Interviewer: This site mixes an exposed hydrophobic patch with lysines and aspartates, so a binder has to cover nonpolar surface while negotiating both kinds of charge. The target is the calponin-homology domain of the Dictyostelium discoideum protein DDB_G0272472, and the binder is a nanobody.

Target: MKALDVLLQWLKDQTAGYEGVNIKDFTSSWYDGIAYLALVHRFKPSLIGDWKSFPKNDRVANYKLAFSLAEKHLGVTAFIDADDLAQLPSMERLSNITYLSEFFKVMK

Starting nanobody: QVQLVESGGGLVQPRGSLRLSCAASGFTFSNAVTSWYRQAPGKEREMVSTIFPDSGRTNYSDSVKGRFTISRDNAKNTVYLHMNSLKPEDTAVYYCNAVDRRDSPWGQGTQVTVSS

A model of the two together, with the target as the first chain:
């Protein structure tokens, strides 16, 4: 299995059962920022609380919170500032793969 | 330099009330995602409540829903946690944290002790 196929499958497995998250790629599935919150919740649910009731409808807030919690508690540093990321029309695939592979390294 | 200072903790009897304050310098809460966390001895730090910049939407942990209220006063640049119906299980050091462009560092927090 190719390294990216392993990473993608791991991301699917970690986010399985999270309402609003359906990982299919390294770009569009990450655009609203909800999947990053799901990874943080998977690591330590107490940082976010109940998934269903947690407000997730503000893309910029999702990025800000997820990137902050990942850095503080996982040591995973975001590839771009949340406000700058929100200005882009789409996710940059290679940069996001690099970021997500850091989650893989520290979460198993 | 961004700095958040928690205050308002103390010793209180069960079913009592407290109001915690989180005051900022070098930072403005109006655009931030702001949360209260707590950490009891021997336990992990956990989210208590979050307030969002747009609309002022809020979220609460199940353990505090209906008892605690988070609010933001933009004129005073302060976030509050109103705690009612306090229980011994609420005993912890309470921290605020805010994220806009950069996180605030964790402060010393404010101790809340609910006597049994």
């Amino acid at each position: 299995m190719k390294a990216l196929d392993v990473l993608l499958q791991w991301l699917k497995d970690q986010t399985a059962g999270y309402e609003g998250v359906n990982i299919k790629d390294f770009t569009s599935s990450w655009y609203d920022g909800i999947a990053y919150l799901a990874l943080v919740h998977r690591f330590k649910p107490s940082l976010i609380g109940d998934w269903k009731s947690f407000p997730k409808n503000d893309r910029v807030a999702n990025y800000k919170l997820a990137f902050s919690l990942a850095e503080k508690h996982l040591g995973v540093t975001a590839f771009i500032d949340a406000d700058d990321l929100a200005q882009l029309p789409s996710m940059e695939r290679l940069s996001n793969i690099t970021y997500l592979s850091e989650f893989f390294k520290v979460m198993k | 330099q961004v700095q958040l200072v928690e205050s308002g903790g103390g010793l209180v009897q069960p079913r009592g009330s407290l109001r915690l304050s989180c005051a900022a310098s070098g930072f403005t809460f109006s655009n931030a995602v702001t949360s209260w966390y707590r950490q009891a001895p021997g336990k992990e730090r956990e989210m208590v409540s979050t307030i969002f910049p747009d609309s002022g939407r809020t979220n609460y942990s199940d353990s505090v829903k209906g008892r605690f209220t988070i609010s933001r006063d933009n004129a005073k640049n302060t976030v509050y946690l109103h705690m009612n119906s306090l229980k011994p299980e609420d005993t912890a050091v309470y921290y605020c944290n805010a994220v806009d462009r950069r996180d605030s560092p964790w402060g010393q927090g404010t101790q809340v002790t609910v006597s049994s």

Designer: Numbering is sequential along each chain, with no antibody scheme. Nothing here is measured: every structure and every effect on binding is a model's prediction. Each mutant is compared with the baseline, the best design so far.

Interviewer: Take D100S. In CDR3, the binder's D100 forms a salt bridge with target K64 but lies near the like-charged target D83. Would ordering this mutant give me a better binder?

Designer: No, a much worse one is predicted, and the model cannot place it reliably. Serine may give up the salt bridge without supplying anything in return.

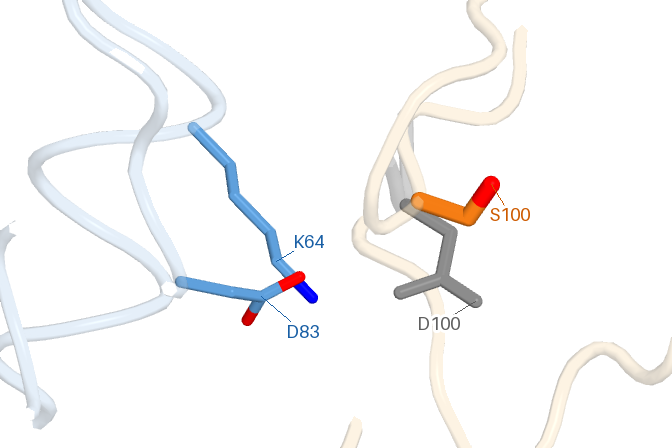
D100S beside target K64 and D83, with the old side chain gray, the new one orange and target residues blue. In every panel, a dashed line is a polar contact in that particular model; some don't hold up in repeat predictions, and the text doesn't count them.

Interviewer: The binder's N59, in CDR2, rests against target F54 and P55. Would it bind better or worse after N59F?

Designer: Worse, apparently, with no dependable predicted complex. A nonpolar ring looks suited to that patch, but hydrophobicity alone seems insufficient here.

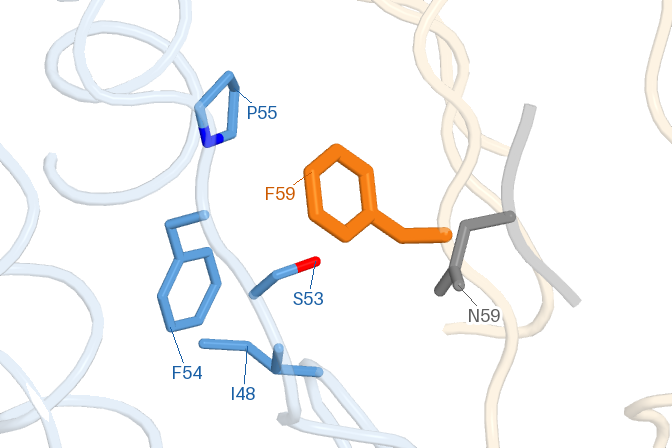
N59F with target I48, S53, F54 and P55.

Interviewer: R57I+D100T replaces the binder's D100 again, along with a CDR2 arginine that grazes target P55 and N57. Is binding lost?

Designer: Yes, predicted binding declines steeply, and the docking is uncertain. Threonine may share serine's problem, but I cannot separate the two substitutions.

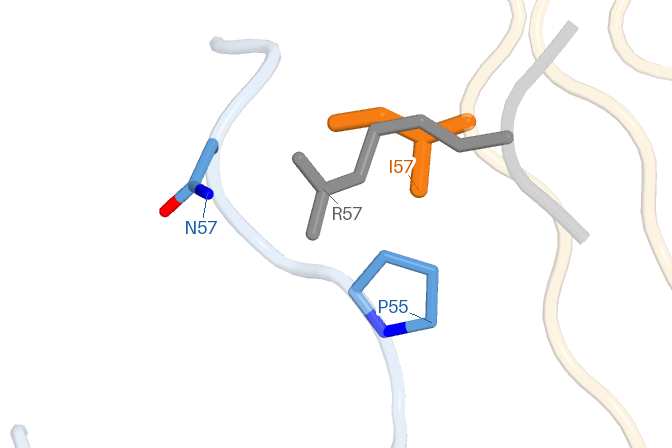
R57I with target P55 and N57.

Interviewer: In CDR2, the binder's F52 lies against target F54, P55 and A61. In CDR3, its D103 hydrogen-bonds to target S68 and pairs with target K72. Does F52L+D103Q compromise binding?

Designer: Yes, severely, according to the model, which finds no convincing arrangement. An aromatic face and a negative charge disappear together, and either could matter.

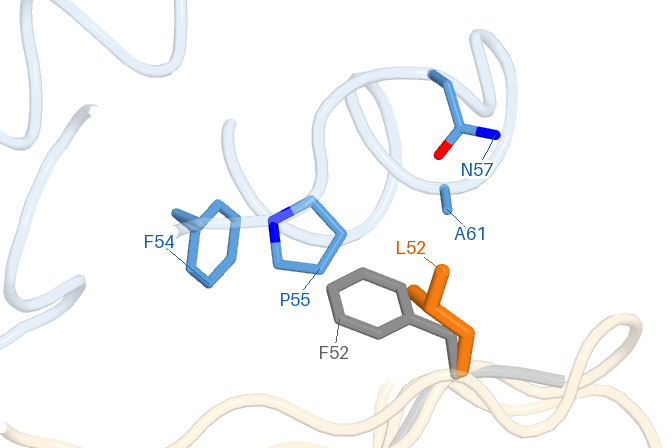
F52L, overlaid on the baseline pose, with target F54, P55, N57 and A61.

Interviewer: The binder's R101, in CDR3, only brushes target D81 and D83. Would R101K strengthen the grip?

Designer: No, predicted binding stays roughly where it is. Lysine forms salt bridges with those aspartates, but exposed ion pairs compete with water and may be worth little. The baseline keeps arginine.

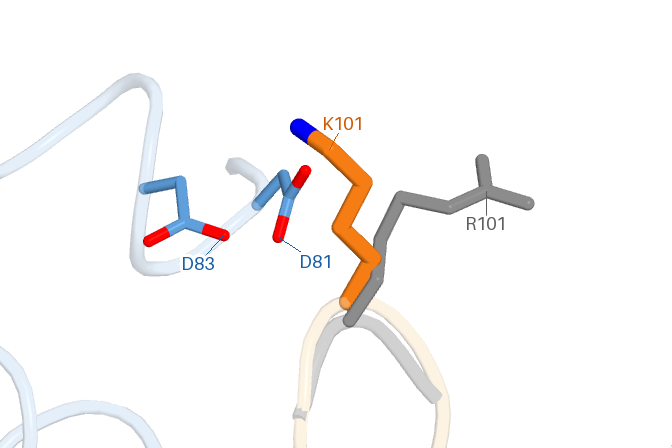
R101K with target D81 and D83.

Interviewer: S55D+D100H changes a CDR2 serine with no lasting target contact, plus the binder aspartate between target K64 and D83. Would this mutant be preferred?

Designer: Yes, it is predicted to bind better, and it becomes the baseline. Neither new residue holds a steady contact, but the interface shifts. The binder's R45 gains a backbone hydrogen bond to target S46, though it approaches the like-charged K72. Binder S104 bonds to target S68, while binder N97 releases target K72. Relieving repulsion from target D83 cannot be the whole explanation, since serine would do that too. Neither substitution can take the credit alone.

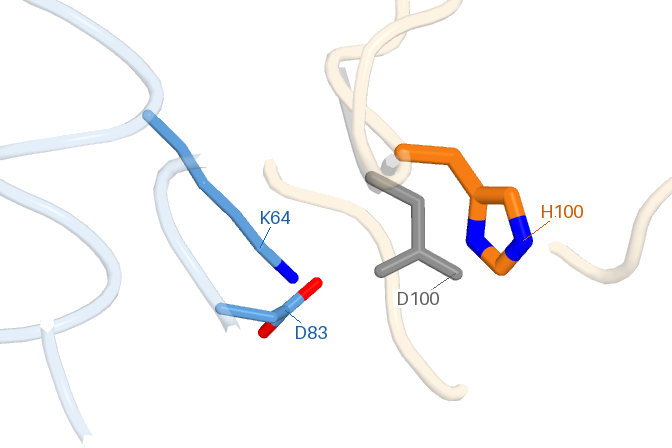
D100H with target K64 and D83.

Interviewer: The binder's R102, in CDR3, leans on target D81 and forms a salt bridge with it. Would ordering R102G give me a better binder?

Designer: No, the prediction is far worse, with no trustworthy placement. Glycine removes the charge and the contact surface, and probably loosens the loop.

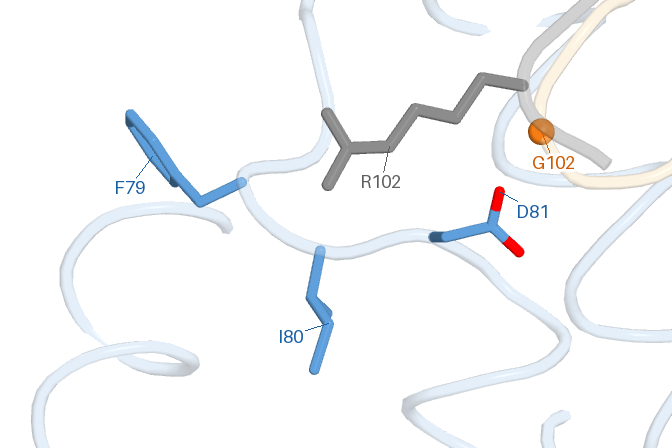
R102G, overlaid on the baseline pose, with target F79, I80 and D81.

Interviewer: The binder's D54, in CDR2, sits close to another negative charge, target D58. Is binding better or worse after D54K?

Designer: Better, in the prediction, so this is the new baseline. The lysine settles against target D58. No salt bridge appears, but replacing a repelling charge with a complementary one is the likely benefit.

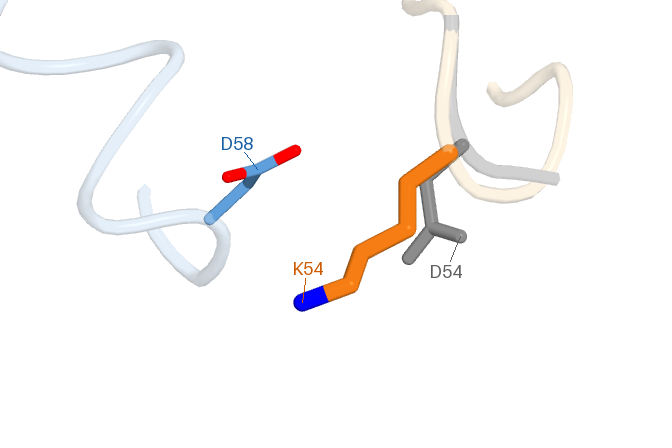
D54K with target D58.

Interviewer: The binder's F52 now touches target L65 as well as F54, P55 and A61. Is binding lost with F52Y?

Designer: Yes, predicted binding drops sharply. Tyrosine keeps the other contacts, but both it and binder V33 lose target L65. A new hydrogen bond from binder Y37 to the backbone of target L47 does not compensate. The hydroxyl may fit poorly in this snug, nonpolar spot.

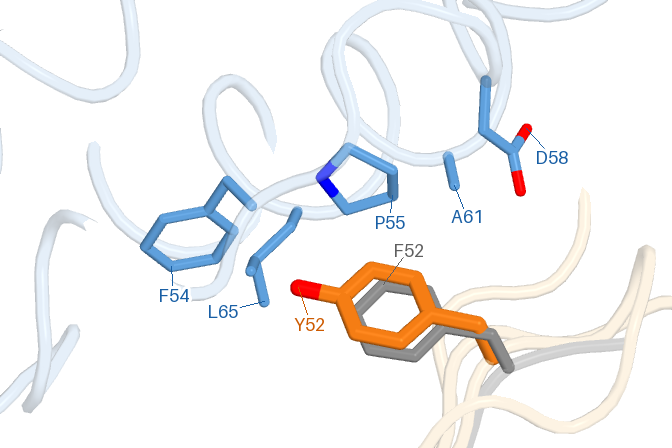
F52Y with target F54, P55, D58, A61 and L65.

Interviewer: The binder's N59 still lies against target F54 and P55. Does N59L compromise binding?

Designer: Yes, heavily, in the model. Leucine touches the same residues, so the contacts do not explain the drop. Like phenylalanine, it has no polar group, which may be the common fault.

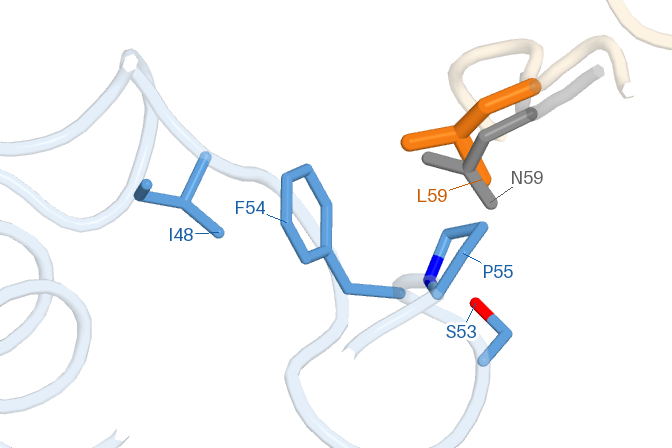
N59L with target I48, S53, F54 and P55.

Interviewer: In this baseline, the binder's R101 forms salt bridges with target D81, D83 and D84. Would R101P strengthen the grip?

Designer: No, it greatly weakens the predicted grip. Proline only skims target K64, D81 and D83, and binder R45 loses its bond to target S46. Losing arginine's reach and constraining the loop could both contribute.

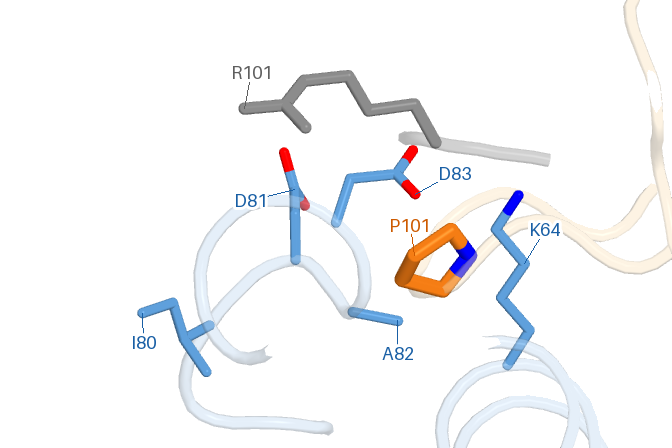
R101P, with the baseline binder overlaid on the new pose, near target K64, D81 and D83.

Interviewer: K54D+H100D restores the starting residues where the binder's K54 meets target D58 and its H100 grazes target K64. Would that mutant be preferred?

Designer: No, the baseline is predicted to bind far better. The salt bridge to target K64 returns, but so do the like-charge encounters with target D58 and D83, and binder R45 lets go of target S46. This fits the earlier result at binder position 54, without isolating position 100.

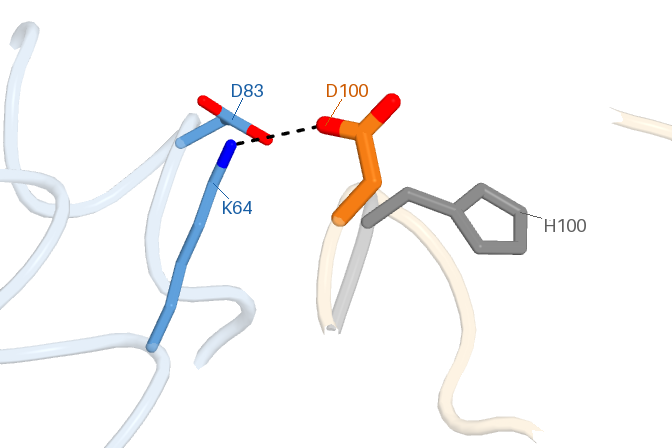
H100D with target K64 and D83.

Interviewer: R101D reverses the binder charge that pairs with target D81, D83 and D84. Would ordering it give me a better binder?

Designer: No, a worse one is expected. The salt bridges vanish, and aspartate makes only glancing contact with target K64 and D83. Binder K54 gains hydrogen bonds to target N57 and D58, but binder F52 leaves target A61. An acid is probably a poor partner for this acidic stretch.

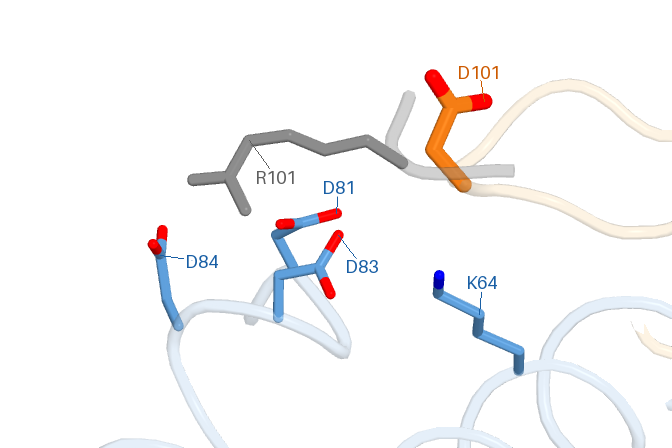
R101D with target K64, D81, D83 and D84.

Interviewer: In CDR3, the binder's N97 lightly touches target S68, and its S104 hydrogen-bonds to it. Better or worse after N97I+S104T?

Designer: Much worse, apparently, and the model settles on no reliable complex. Both new residues are beta-branched and might crowd or reshape the loop, but their effects cannot be told apart.

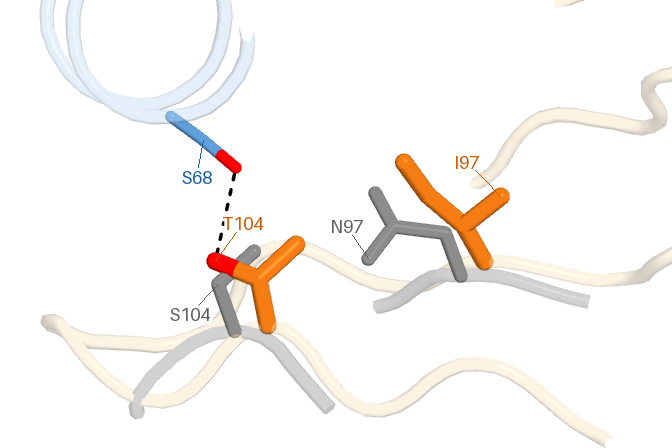
N97I+S104T with target S68.

Interviewer: N59Y again replaces the binder asparagine beside target F54 and P55. Is binding lost?

Designer: No, the model predicts a gain, and this becomes the baseline. Tyrosine lies across target S53, F54 and P55 and hydrogen-bonds to the backbone of target D50. Nearby, binder Y37 bonds to the backbone of target L47, and binder M47 contacts target L47 and F54. Tyrosine plausibly combines packing with a polar anchor that leucine and phenylalanine lack, although phenylalanine's result comes from an earlier baseline.

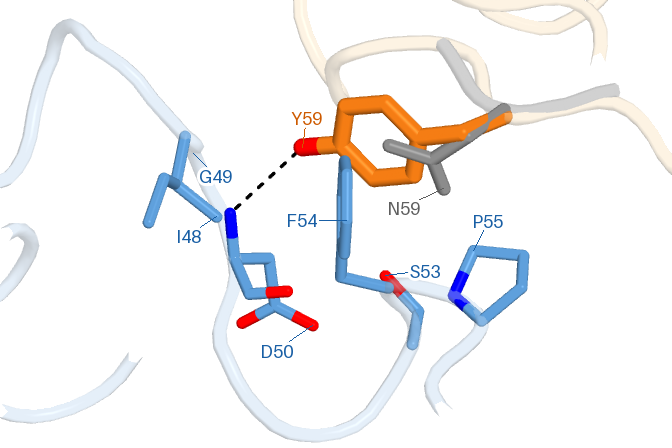
N59Y with target I48, G49, D50, S53, F54 and P55.

Interviewer: F52G+R102Y removes the binder's ring from target F54, P55 and A61, and replaces the arginine paired with target D81. Does it compromise binding?

Designer: Yes, the predicted loss is large, and the binder's position becomes uncertain. Both sites are sensitive to single substitutions, so either could be responsible.

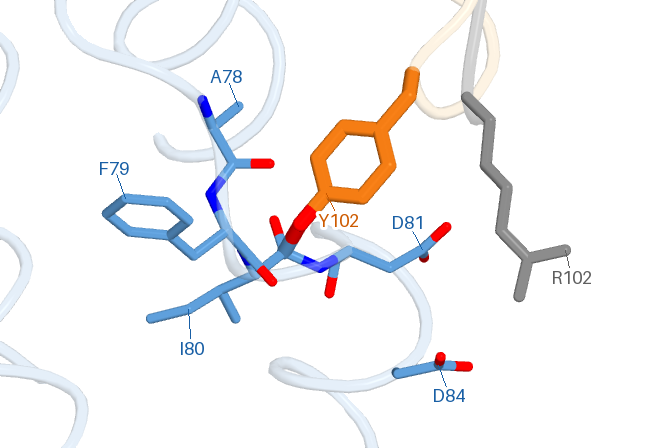
R102Y with target A78, F79, I80, D81 and D84.

Interviewer: The binder's R101 now has a salt bridge to target D81. Would R101K strengthen the grip in this baseline?

Designer: No, it markedly weakens the modelled grip. Lysine merely brushes target K64, D81 and D83, while binder V33 loses target K64 and binder M47 loses target L47. Arginine's longer reach may matter in this arrangement. Charge alone cannot explain it, since aspartate costs less against its own baseline. A substitution that is neutral in one background can be costly in another.

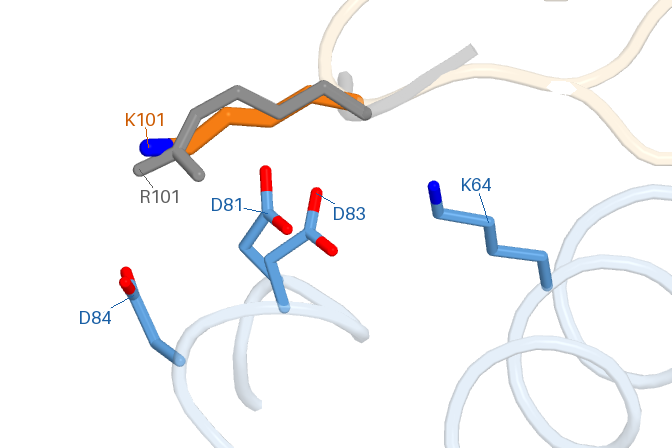
R101K with target K64, D81, D83 and D84.

Interviewer: V99E+R101K replaces that same binder arginine, plus a CDR3 valine nestled against target K64 and S68. Would this mutant be preferred?

Designer: No, the baseline binds far better in the prediction. Glutamate contacts target L65 and S68 without pairing with K64, and lysine hardly reaches target D81. R101K is already costly alone, so glutamate's own effect is unclear.

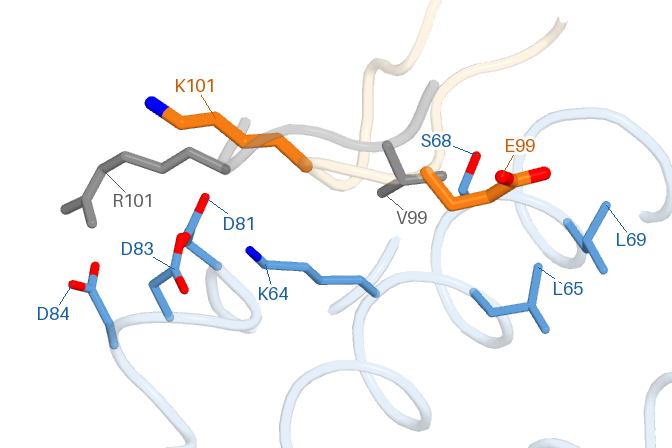
V99E+R101K with target K64, L65, S68, L69, D81, D83 and D84.

Interviewer: Which design comes out best overall?

Designer: The one carrying D54K+S55D+N59Y+D100H. It is predicted to bind far better than the starting nanobody, with a confidently modelled interface.

Final nanobody: QVQLVESGGGLVQPRGSLRLSCAASGFTFSNAVTSWYRQAPGKEREMVSTIFPKDGRTYYSDSVKGRFTISRDNAKNTVYLHMNSLKPEDTAVYYCNAVHRRDSPWGQGTQVTVSS

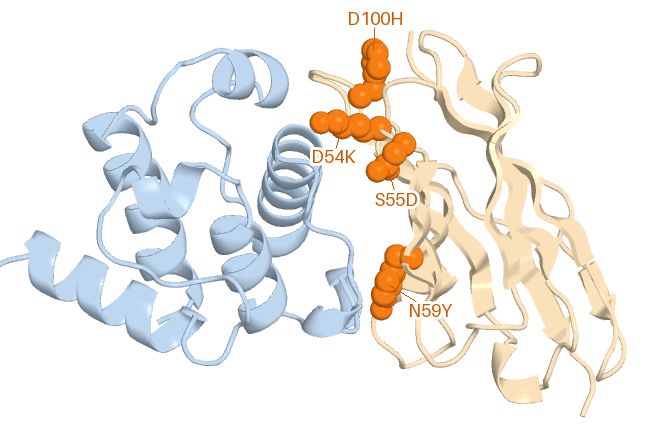
The whole final complex, with the target pale blue, the binder pale orange and side chains that differ from the start as orange spheres.

Interviewer: What does this target want from a binder?

Designer: The predictions favor aromatic cover over target F54 and P55: phenylalanine at binder position 52, and tyrosine at 59, where it can hydrogen-bond to the target backbone. They favor positive charge facing the target's acids, with lysine at binder 54 by D58 and arginines at 101 and 102 by D81. Histidine at binder 100 is supported only alongside aspartate at 55.

Binder V33 and V99 contact the helix bearing target K64, and binder S104 bonds to target S68. The framework's Y37, R45 and M47 hold the stretch from target S46 to I48, with W106 against target K72, though these framework positions remain untested.

The predictions argue against acids at binder 54 or 101, a hydroxyl on the ring at 52, purely nonpolar residues at 59, serine at 100, and replacing either CDR3 arginine in the final design, even where lysine would keep the charge.